Editing an antibody against a bacterial DUF4911 protein

The surface this antibody covers is a patch of beta strands, bordered by loops and short stretches of helix, on a bacterial DUF4911 domain-containing protein. Exposed phenylalanine, valine and methionine side chains sit there among arginines and many acidic residues.

The target sequence is: MATNCGTSETIKQRYRVDRSKIAFLRFIIEAYDGLAILTTLDSEAGFIELRIAPGCVRDVETILEDLEHDIMMEKVEI

The starting heavy and light variable domains are: VH: QVQLVQSGAEVKKPGSSVKVSCKASGGTSNALIISWVRQAPGQGLEYLGWISIYYGAKKYNEKFKGRVTITADKSTSTAYMELSSLRSEDTAVYYCAREAGIGSDDEPDGYWGQGTMVTVSS VL: DVVMTQSPLSLPVTLGQPASISCRSSQSLLFSDGNNYLYWFQQRPGQSPRRLIYKASNRDSGVPDRFSGSGSGTDFTLKISRVEAEDVGVYYCMQELQLPYTFGQGTKLEIK

Predicted starting complex, target first:
Amino acid sequence: MATNCGTSETIKQRYRVDRSKIAFLRFIIEAYDGLAILTTLDSEAGFIELRIAPGCVRDVETILEDLEHDIMMEKVEI
Amino acid sequence: QVQLVQSGAEVKKPGSSVKVSCKASGGTSNALIISWVRQAPGQGLEYLGWISIYYGAKKYNEKFKGRVTITADKSTSTAYMELSSLRSEDTAVYYCAREAGIGSDDEPDGYWGQGTMVTVSS
Amino acid sequence: DVVMTQSPLSLPVTLGQPASISCRSSQSLLFSDGNNYLYWFQQRPGQSPRRLIYKASNRDSGVPDRFSGSGSGTDFTLKISRVEAEDVGVYYCMQELQLPYTFGQGTKLEIK
Repeated sequence: MATNCGTSETIKQRYRVDRSKIAFLRFIIEAYDGLAILTTLDSEAGFIELRIAPGCVRDVETILEDLEHDIMMEKVEI
Repeated sequence: QVQLVQSGAEVKKPGSSVKVSCKASGGTSNALIISWVRQAPGQGLEYLGWISIYYGAKKYNEKFKGRVTITADKSTSTAYMELSSLRSEDTAVYYCAREAGIGSDDEPDGYWGQGTMVTVSS
Repeated sequence: DVVMTQSPLSLPVTLGQPASISCRSSQSLLFSDGNNYLYWFQQRPGQSPRRLIYKASNRDSGVPDRFSGSGSGTDFTLKISRVEAEDVGVYYCMQELQLPYTFGQGTKLEIK
């Protein structure tokens, strides 16, 4: 399913999330081997960045759509 | 204690633009998020959008049809709201406020600026 | 958009008596984390709004304990147990579950 999850061609998406859930969100996202890496931009404000392989964007977005039922989050532009 | 101090009142003609400033001081951090809210005379409150002063992340109320632009200068801890193509119905007091964290139980106190009256008249 | 409806819009109250303001949302404000994303603000004459209550029932620091919030889902209430002269102003509910964040119409509290 994940076919081209490499660092040199990653797609960045940024989110504002409930800061108390950042560790859980990282655990879920990074449990899917090679899909994405979560970087915390600011833990107090709840800003994170997902570095997603180009072929993995839809898979990651599907995971996030499921998680939005349990974690307050919104996609942002930085 | 965060303090928010806004620029002074403005009188504008229809079709022009206005830019209101909101300077944050006292206990500011990289996490500071400023929202903008307006109140027309005798009316309720309307949310315009928010910005992270340090990171520049922002979100707008879509109902302003691209007429609102929110910016920040992190070196001065100042947020700006610019409203273009002004109409008489844009006459309002414009407030900036510190926005609480999304979803968290331990919310900081909400601090509001003193308000900036913008009057649009011919 | 989530519509917030307050009642009453005008609330004359005798000093020392209780007051109650209702707020209803067009959709549930209860999120799966157990929180209601409903907030109450007070705007005294000539002043900026001040947050009183966050997440339906929690008083902000420095807010007198005569103010209380209750409710869940779509129905919320702000109560003032004994109205004082300084309580005159307009009270707004606001939701922060879904952008754009929206406010009720306001309830003007007056001493009669």

Every structure and binding outcome here is computed rather than measured. Numbering runs sequentially along each chain. Antibody residues are always marked heavy or light, and unmarked residues belong to the target. Each mutant is built on the template, the best design so far, and compared with it.

The first mutant combines heavy A to G at position 100, heavy I to T at position 102 and light S to Y at position 32. It is predicted to be a much weaker binder than the template. In the template, heavy I102 in CDR-H3 lies against R16, V17, M72 and E74, the heavy A100 backbone hydrogen-bonds to R16, and light S32 bonds to H69 and D70. The mutant cannot be placed reliably, so which loss matters is unknown.

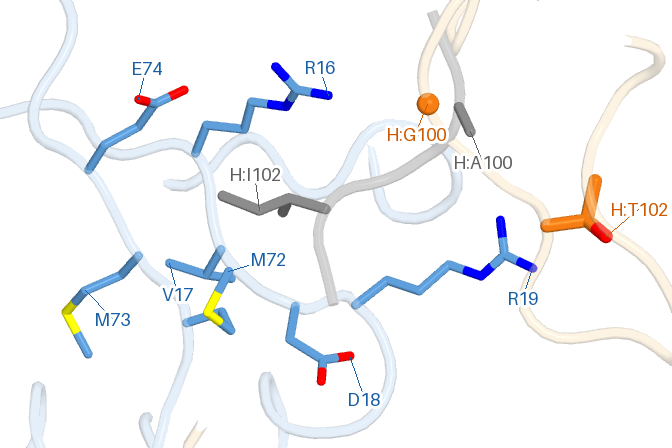
Heavy I to T at position 102 and A to G at position 100 are overlaid on the template's pose near R16 and M72, with old side chains gray, new ones orange and target residues blue. These views use one predicted model apiece and draw its polar contacts as dashes; a bond that most other predictions lack is treated as absent in the text.

Swapped into the template, heavy I to T at position 33 and light F to M at position 31 are predicted to impair binding severely. Heavy I33 normally touches F47, while light F31 covers H69 through M72. Thinner hydrophobic contact may be responsible, but there is no trustworthy structure to check.

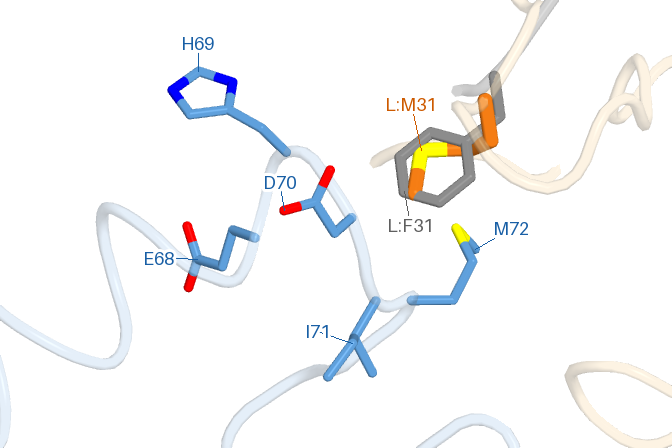
Light F to M at position 31, beside E68 through M72.

Should heavy I to W at position 102 and light D to K at position 33 be adopted, the target is expected to be held far more tightly. The broad tryptophan ring keeps the isoleucine's partners and also reaches D18 and M73. The light edit removes an acid close to D18, though the lysine finds no steady partner. Fuller packing and less repulsion could both contribute, and both edits enter the template.

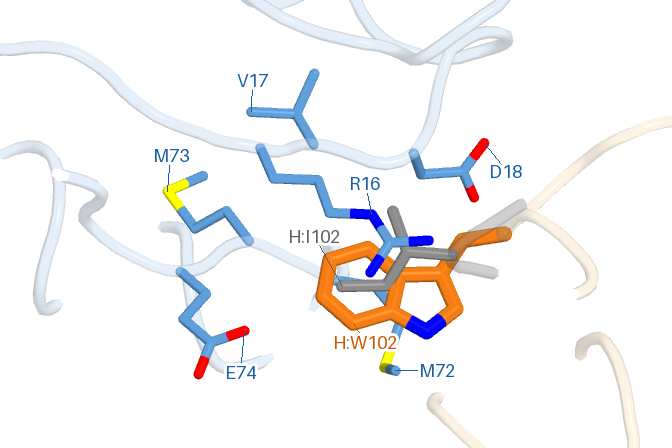
Heavy I to W at position 102, with R16 through D18 and M72 through E74.

The mutant with heavy A to L at position 57, heavy G to I at position 101 and light F to R at position 31 is predicted to enhance affinity. Heavy L57 in CDR-H2 keeps F47 and V76 and adds R14. Heavy I101 rests against R19 and A45, where glycine had no side chain to offer. These gains may outweigh light R31 giving up the phenylalanine's packing on D70 through M72. All three edits carry forward.

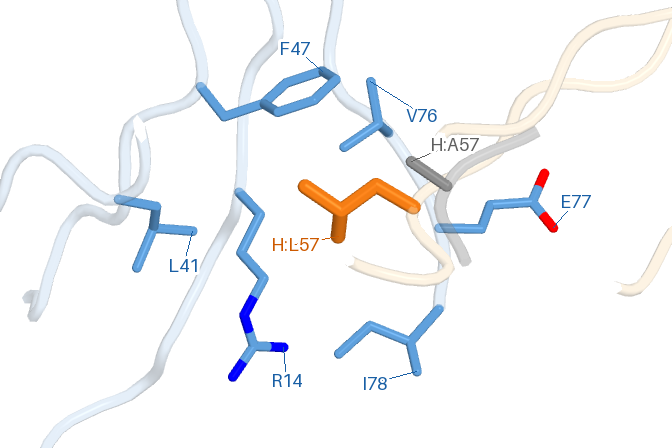
Heavy A to L at position 57, near R14, F47 and V76.

With heavy A to Y at position 31 and heavy E to Q at position 99, the modelled grip is looser than before. In CDR-H1, heavy Y31 keeps E44 but trades A45 for D42, while heavy Y55 loses its hold on D42 and F47, suggesting crowding. Neutral heavy Q99 also gives up a salt bridge to R16. The template stays.

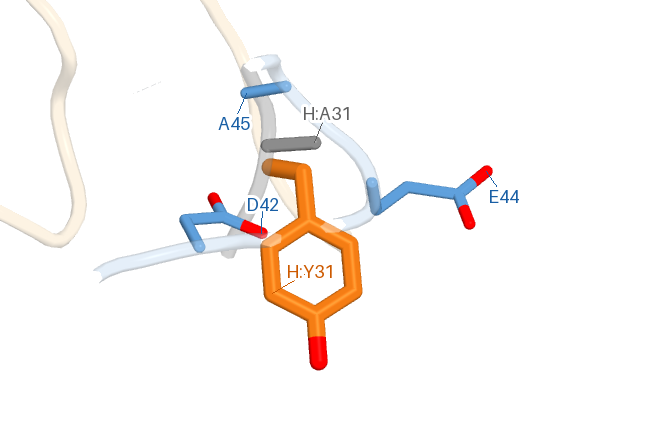
Heavy A to Y at position 31, near D42, E44 and A45.

Versus the template, the mutant with heavy E to A at position 99, heavy S to T at position 104 and light Y to I at position 101 is predicted to bind about equally well. The latter two positions only graze the target in the template. More telling, the R16 salt bridge disappears again without a net cost, hinting that the tyrosine was the previous mutant's problem. These edits are not kept.

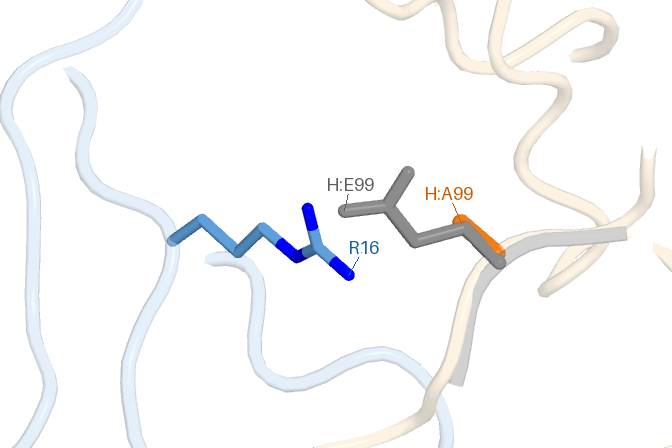
Heavy E to A at position 99, beside R16.

The mutant carrying heavy I to D at position 101 and heavy W to I at position 102 is computed to be a much weaker binder. Heavy D101 exchanges packing for a salt bridge with R19, and heavy I102 falls short of D18 and M73. A new charge pair apparently cannot repay the lost coverage.

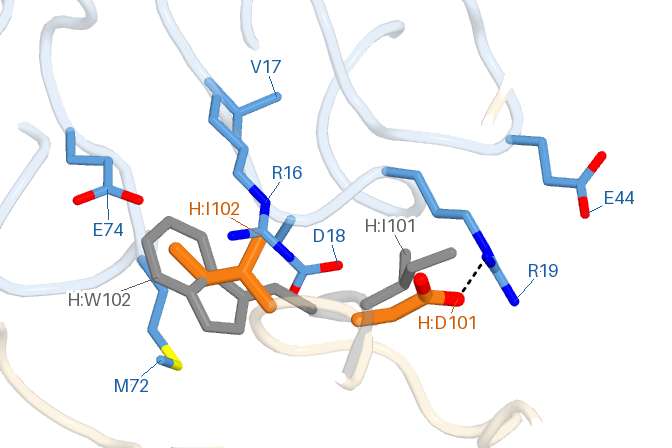
Heavy I to D at position 101 and W to I at position 102, near R16, R19 and M72.

Introducing heavy G to L at position 103 and light E to D at position 96 impairs predicted binding. Heavy L103 settles against R19, but heavy I101 loses R19 and heavy W102 loses D18. Either light acid only brushes M72, so the likelier cause is added bulk disturbing CDR-H3.

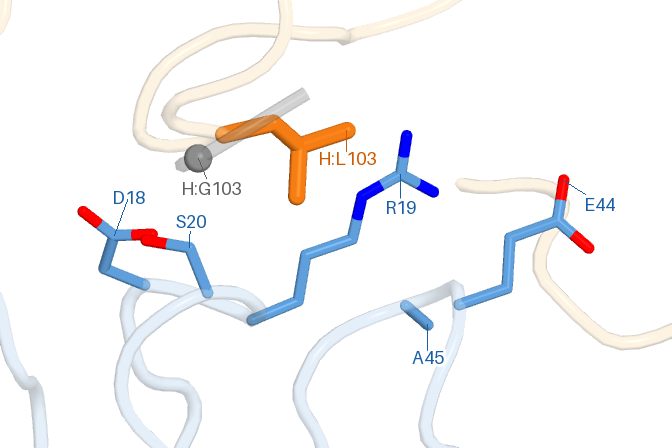
Heavy G to L at position 103, near D18, R19 and S20.

With heavy L to I at position 32, heavy W to P at position 102 and light L to S at position 99, the target is expected to be held more weakly. Proline retains a backbone hydrogen bond that the tryptophan makes with R19, but its small ring covers only R16 and M72, a plausible cost. Light S99 replaces packing on E74 with a hydrogen bond, and heavy position 32 has no steady contact either way.

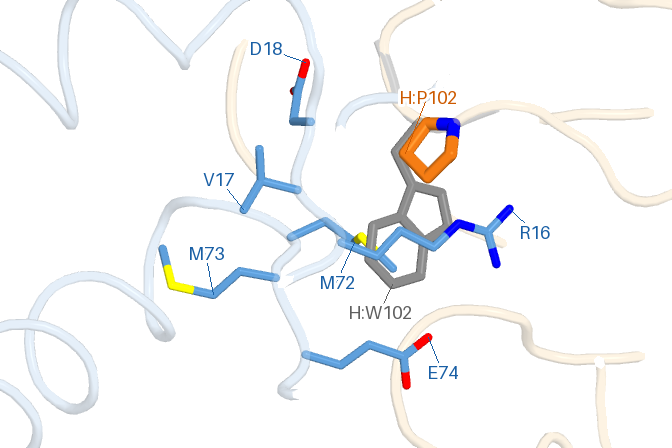
Heavy W to P at position 102, near R16 and M72.

The pairing of heavy W to Y at position 50 and heavy W to F at position 102 is predicted to lower affinity. Heavy Y50 loses F47 and heavy F102 loses M73, while heavy Y55 slips from D42 and F47. Smaller aromatic rings seem to lack the reach at one or both sites.

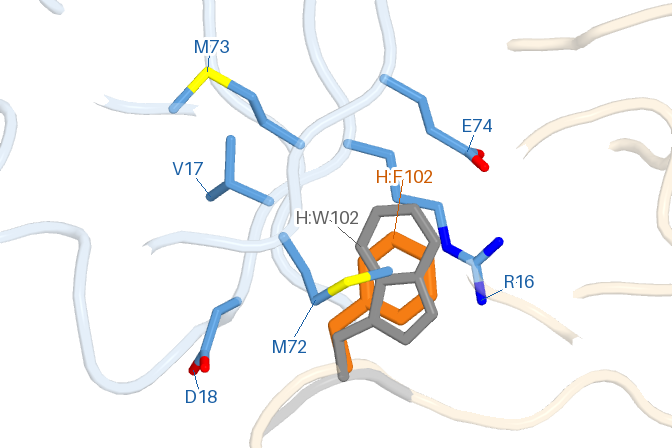
Heavy W to F at position 102, near R16, M72 and M73.

After heavy L to H at position 57, heavy A to E at position 100 and heavy W to H at position 102, the computed grip is looser. Heavy H57 keeps its packing and adds a hydrogen bond to R14, and heavy E100 preserves the backbone bond to R16. Suspicion falls on the smaller, more polar heavy H102, whose packing shrinks to M72.

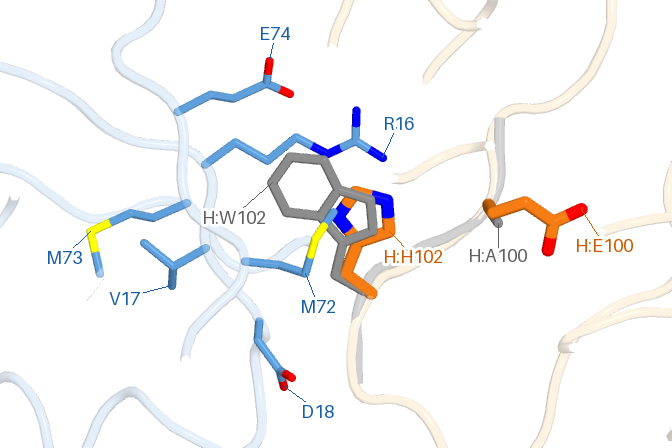
Heavy W to H at position 102 and A to E at position 100, near R16 and M72.

Against the template, the mutant with heavy A to N at position 31 and heavy W to Q at position 102 is predicted to be by far the weaker binder. Heavy N31 gains a hydrogen bond to E44 but leaves A45. Heavy Q102 keeps the R19 backbone bond and none of the ring's packing, suggesting that the bond alone is insufficient.

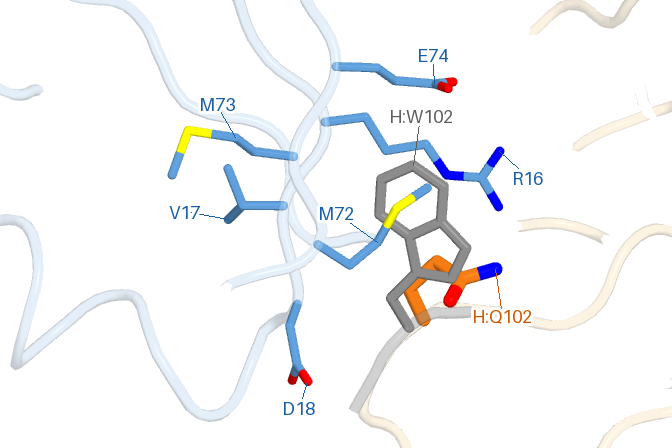
Heavy W to Q at position 102, near R16, V17 and M72.

The mutant with light D to A at position 60 and light L to K at position 97 is predicted to be a stronger binder. The contacts do not explain this: before and after, light position 60 has no steady partner and light position 97 merely skims M72. Both edits make the antibody's charge more positive, which might suit this acidic surface. Both join the template.

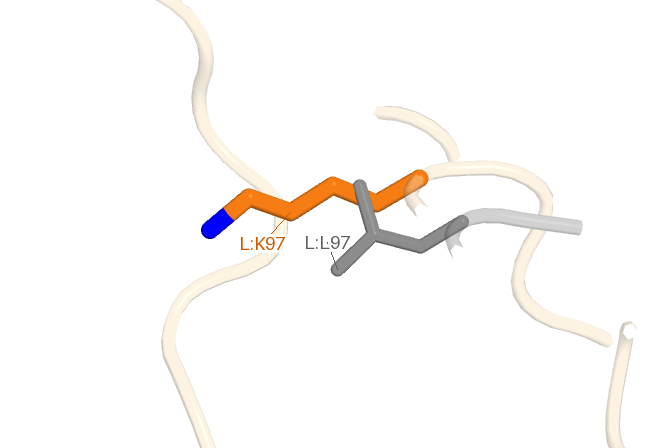
Light L to K at position 97, with no target residue close enough to draw.

Placed in this template, heavy W to Q at position 102 and light R to W at position 31 impair modelled binding. Light R31 by now rests on M72, and light W31 extends that contact to D70 and I71. Heavy Q102, however, lies against M72 alone. A tryptophan in CDR-L1 apparently cannot stand in for the one in CDR-H3.

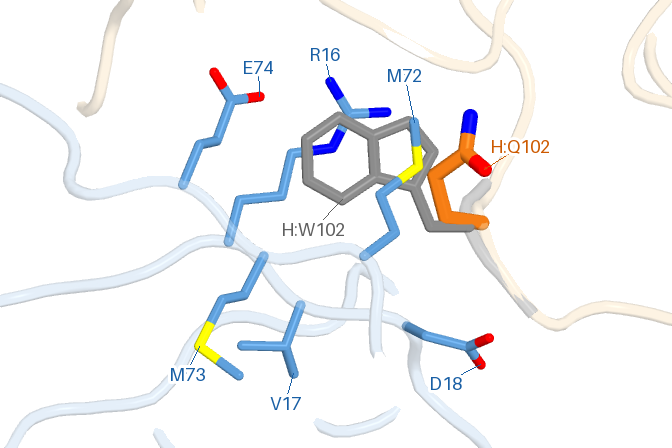
Heavy W to Q at position 102, near R16, M72 and E74.

Should heavy L to I at position 57 and light R to I at position 31 be adopted, a weaker hold is predicted. Heavy I57 still meets F47 and V76, and light I31 adds D70 and I71. Yet heavy Y55 loses its D42 hydrogen bond and F47 contact, and heavy I33 leaves R16. Isoleucine branches close to the backbone and may unsettle CDR-H2.

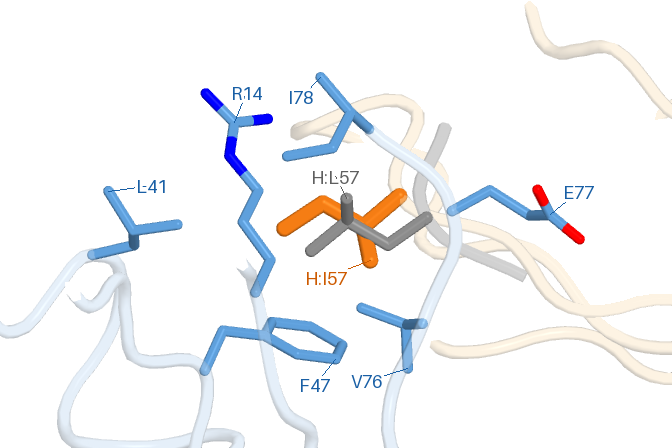
Heavy L to I at position 57, near F47 and V76.

The combination of heavy K to E at position 59, heavy E to D at position 99 and light E to I at position 96 is predicted to lower affinity sharply. Heavy D99 still pairs with R16, and light position 96 remains marginal. The likely culprit is heavy E59, which replaces a salt bridge to E74 with repulsion and drops a hydrogen bond to the K75 backbone.

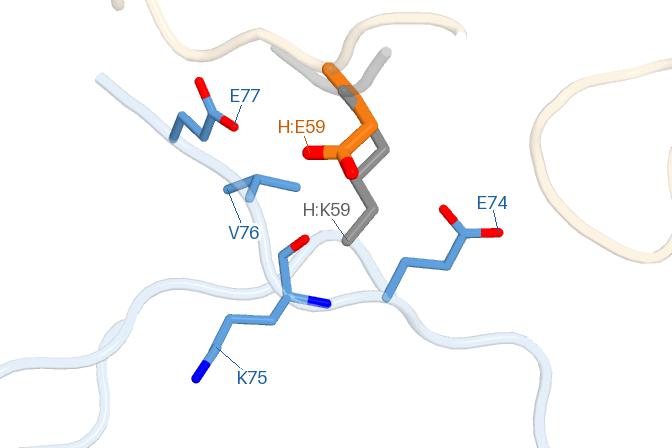
Heavy K to E at position 59, beside E74 through E77.

With heavy W to V at position 50, heavy K to D at position 59 and heavy W to M at position 102, the predicted grip is far looser. The mutant removes both rings lying against R16, along with the lysine paired with E74. No dependable bound structure emerges, so the causes cannot be separated.

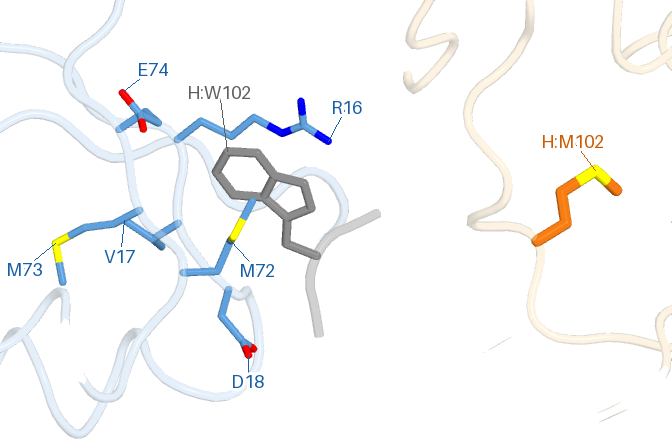
Heavy W to M at position 102, overlaid on the template's pose near R16 and M72.

The best design carries heavy L57, I101 and W102 with light R31, K33, A60 and K97, and is predicted to bind far better than the start.

Its sequences are: VH: QVQLVQSGAEVKKPGSSVKVSCKASGGTSNALIISWVRQAPGQGLEYLGWISIYYGLKKYNEKFKGRVTITADKSTSTAYMELSSLRSEDTAVYYCAREAIWGSDDEPDGYWGQGTMVTVSS VL: DVVMTQSPLSLPVTLGQPASISCRSSQSLLRSKGNNYLYWFQQRPGQSPRRLIYKASNRASGVPDRFSGSGSGTDFTLKISRVEAEDVGVYYCMQEKQLPYTFGQGTKLEIK

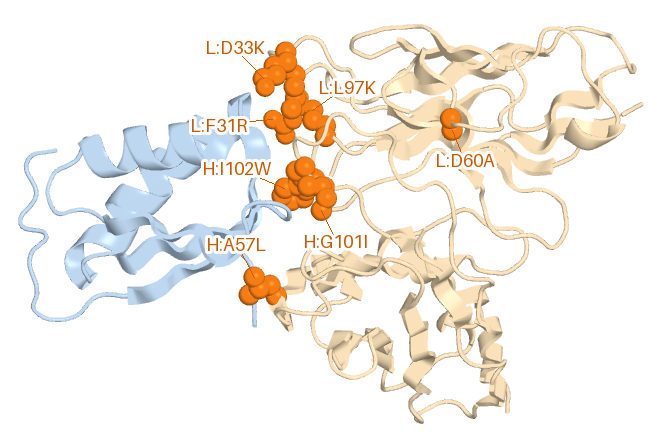
The final complex, with the target pale blue, the antibody pale orange and side chains that differ from the start as orange spheres.

Above all, the predictions favor tryptophan at heavy position 102, spanning R16 through D18 and M72 through E74. Every mutant replacing it fares worse, though each carries other edits too. They also favor hydrophobic heavy I101 against R19 and A45, and a cluster of aromatic and aliphatic side chains around F47, supplied by heavy I33, W50, Y55 and L57. Small residues seem preferable at heavy positions 31 and 103.

Among charges, the predictions favor lysine at heavy position 59 facing E74, and perhaps a more positive light chain, while the salt bridge from heavy E99 looks dispensable. They argue against placing acids beside D18 or E74, trading broad packing for an isolated polar bond, and adding bulk that displaces a neighbor's contacts.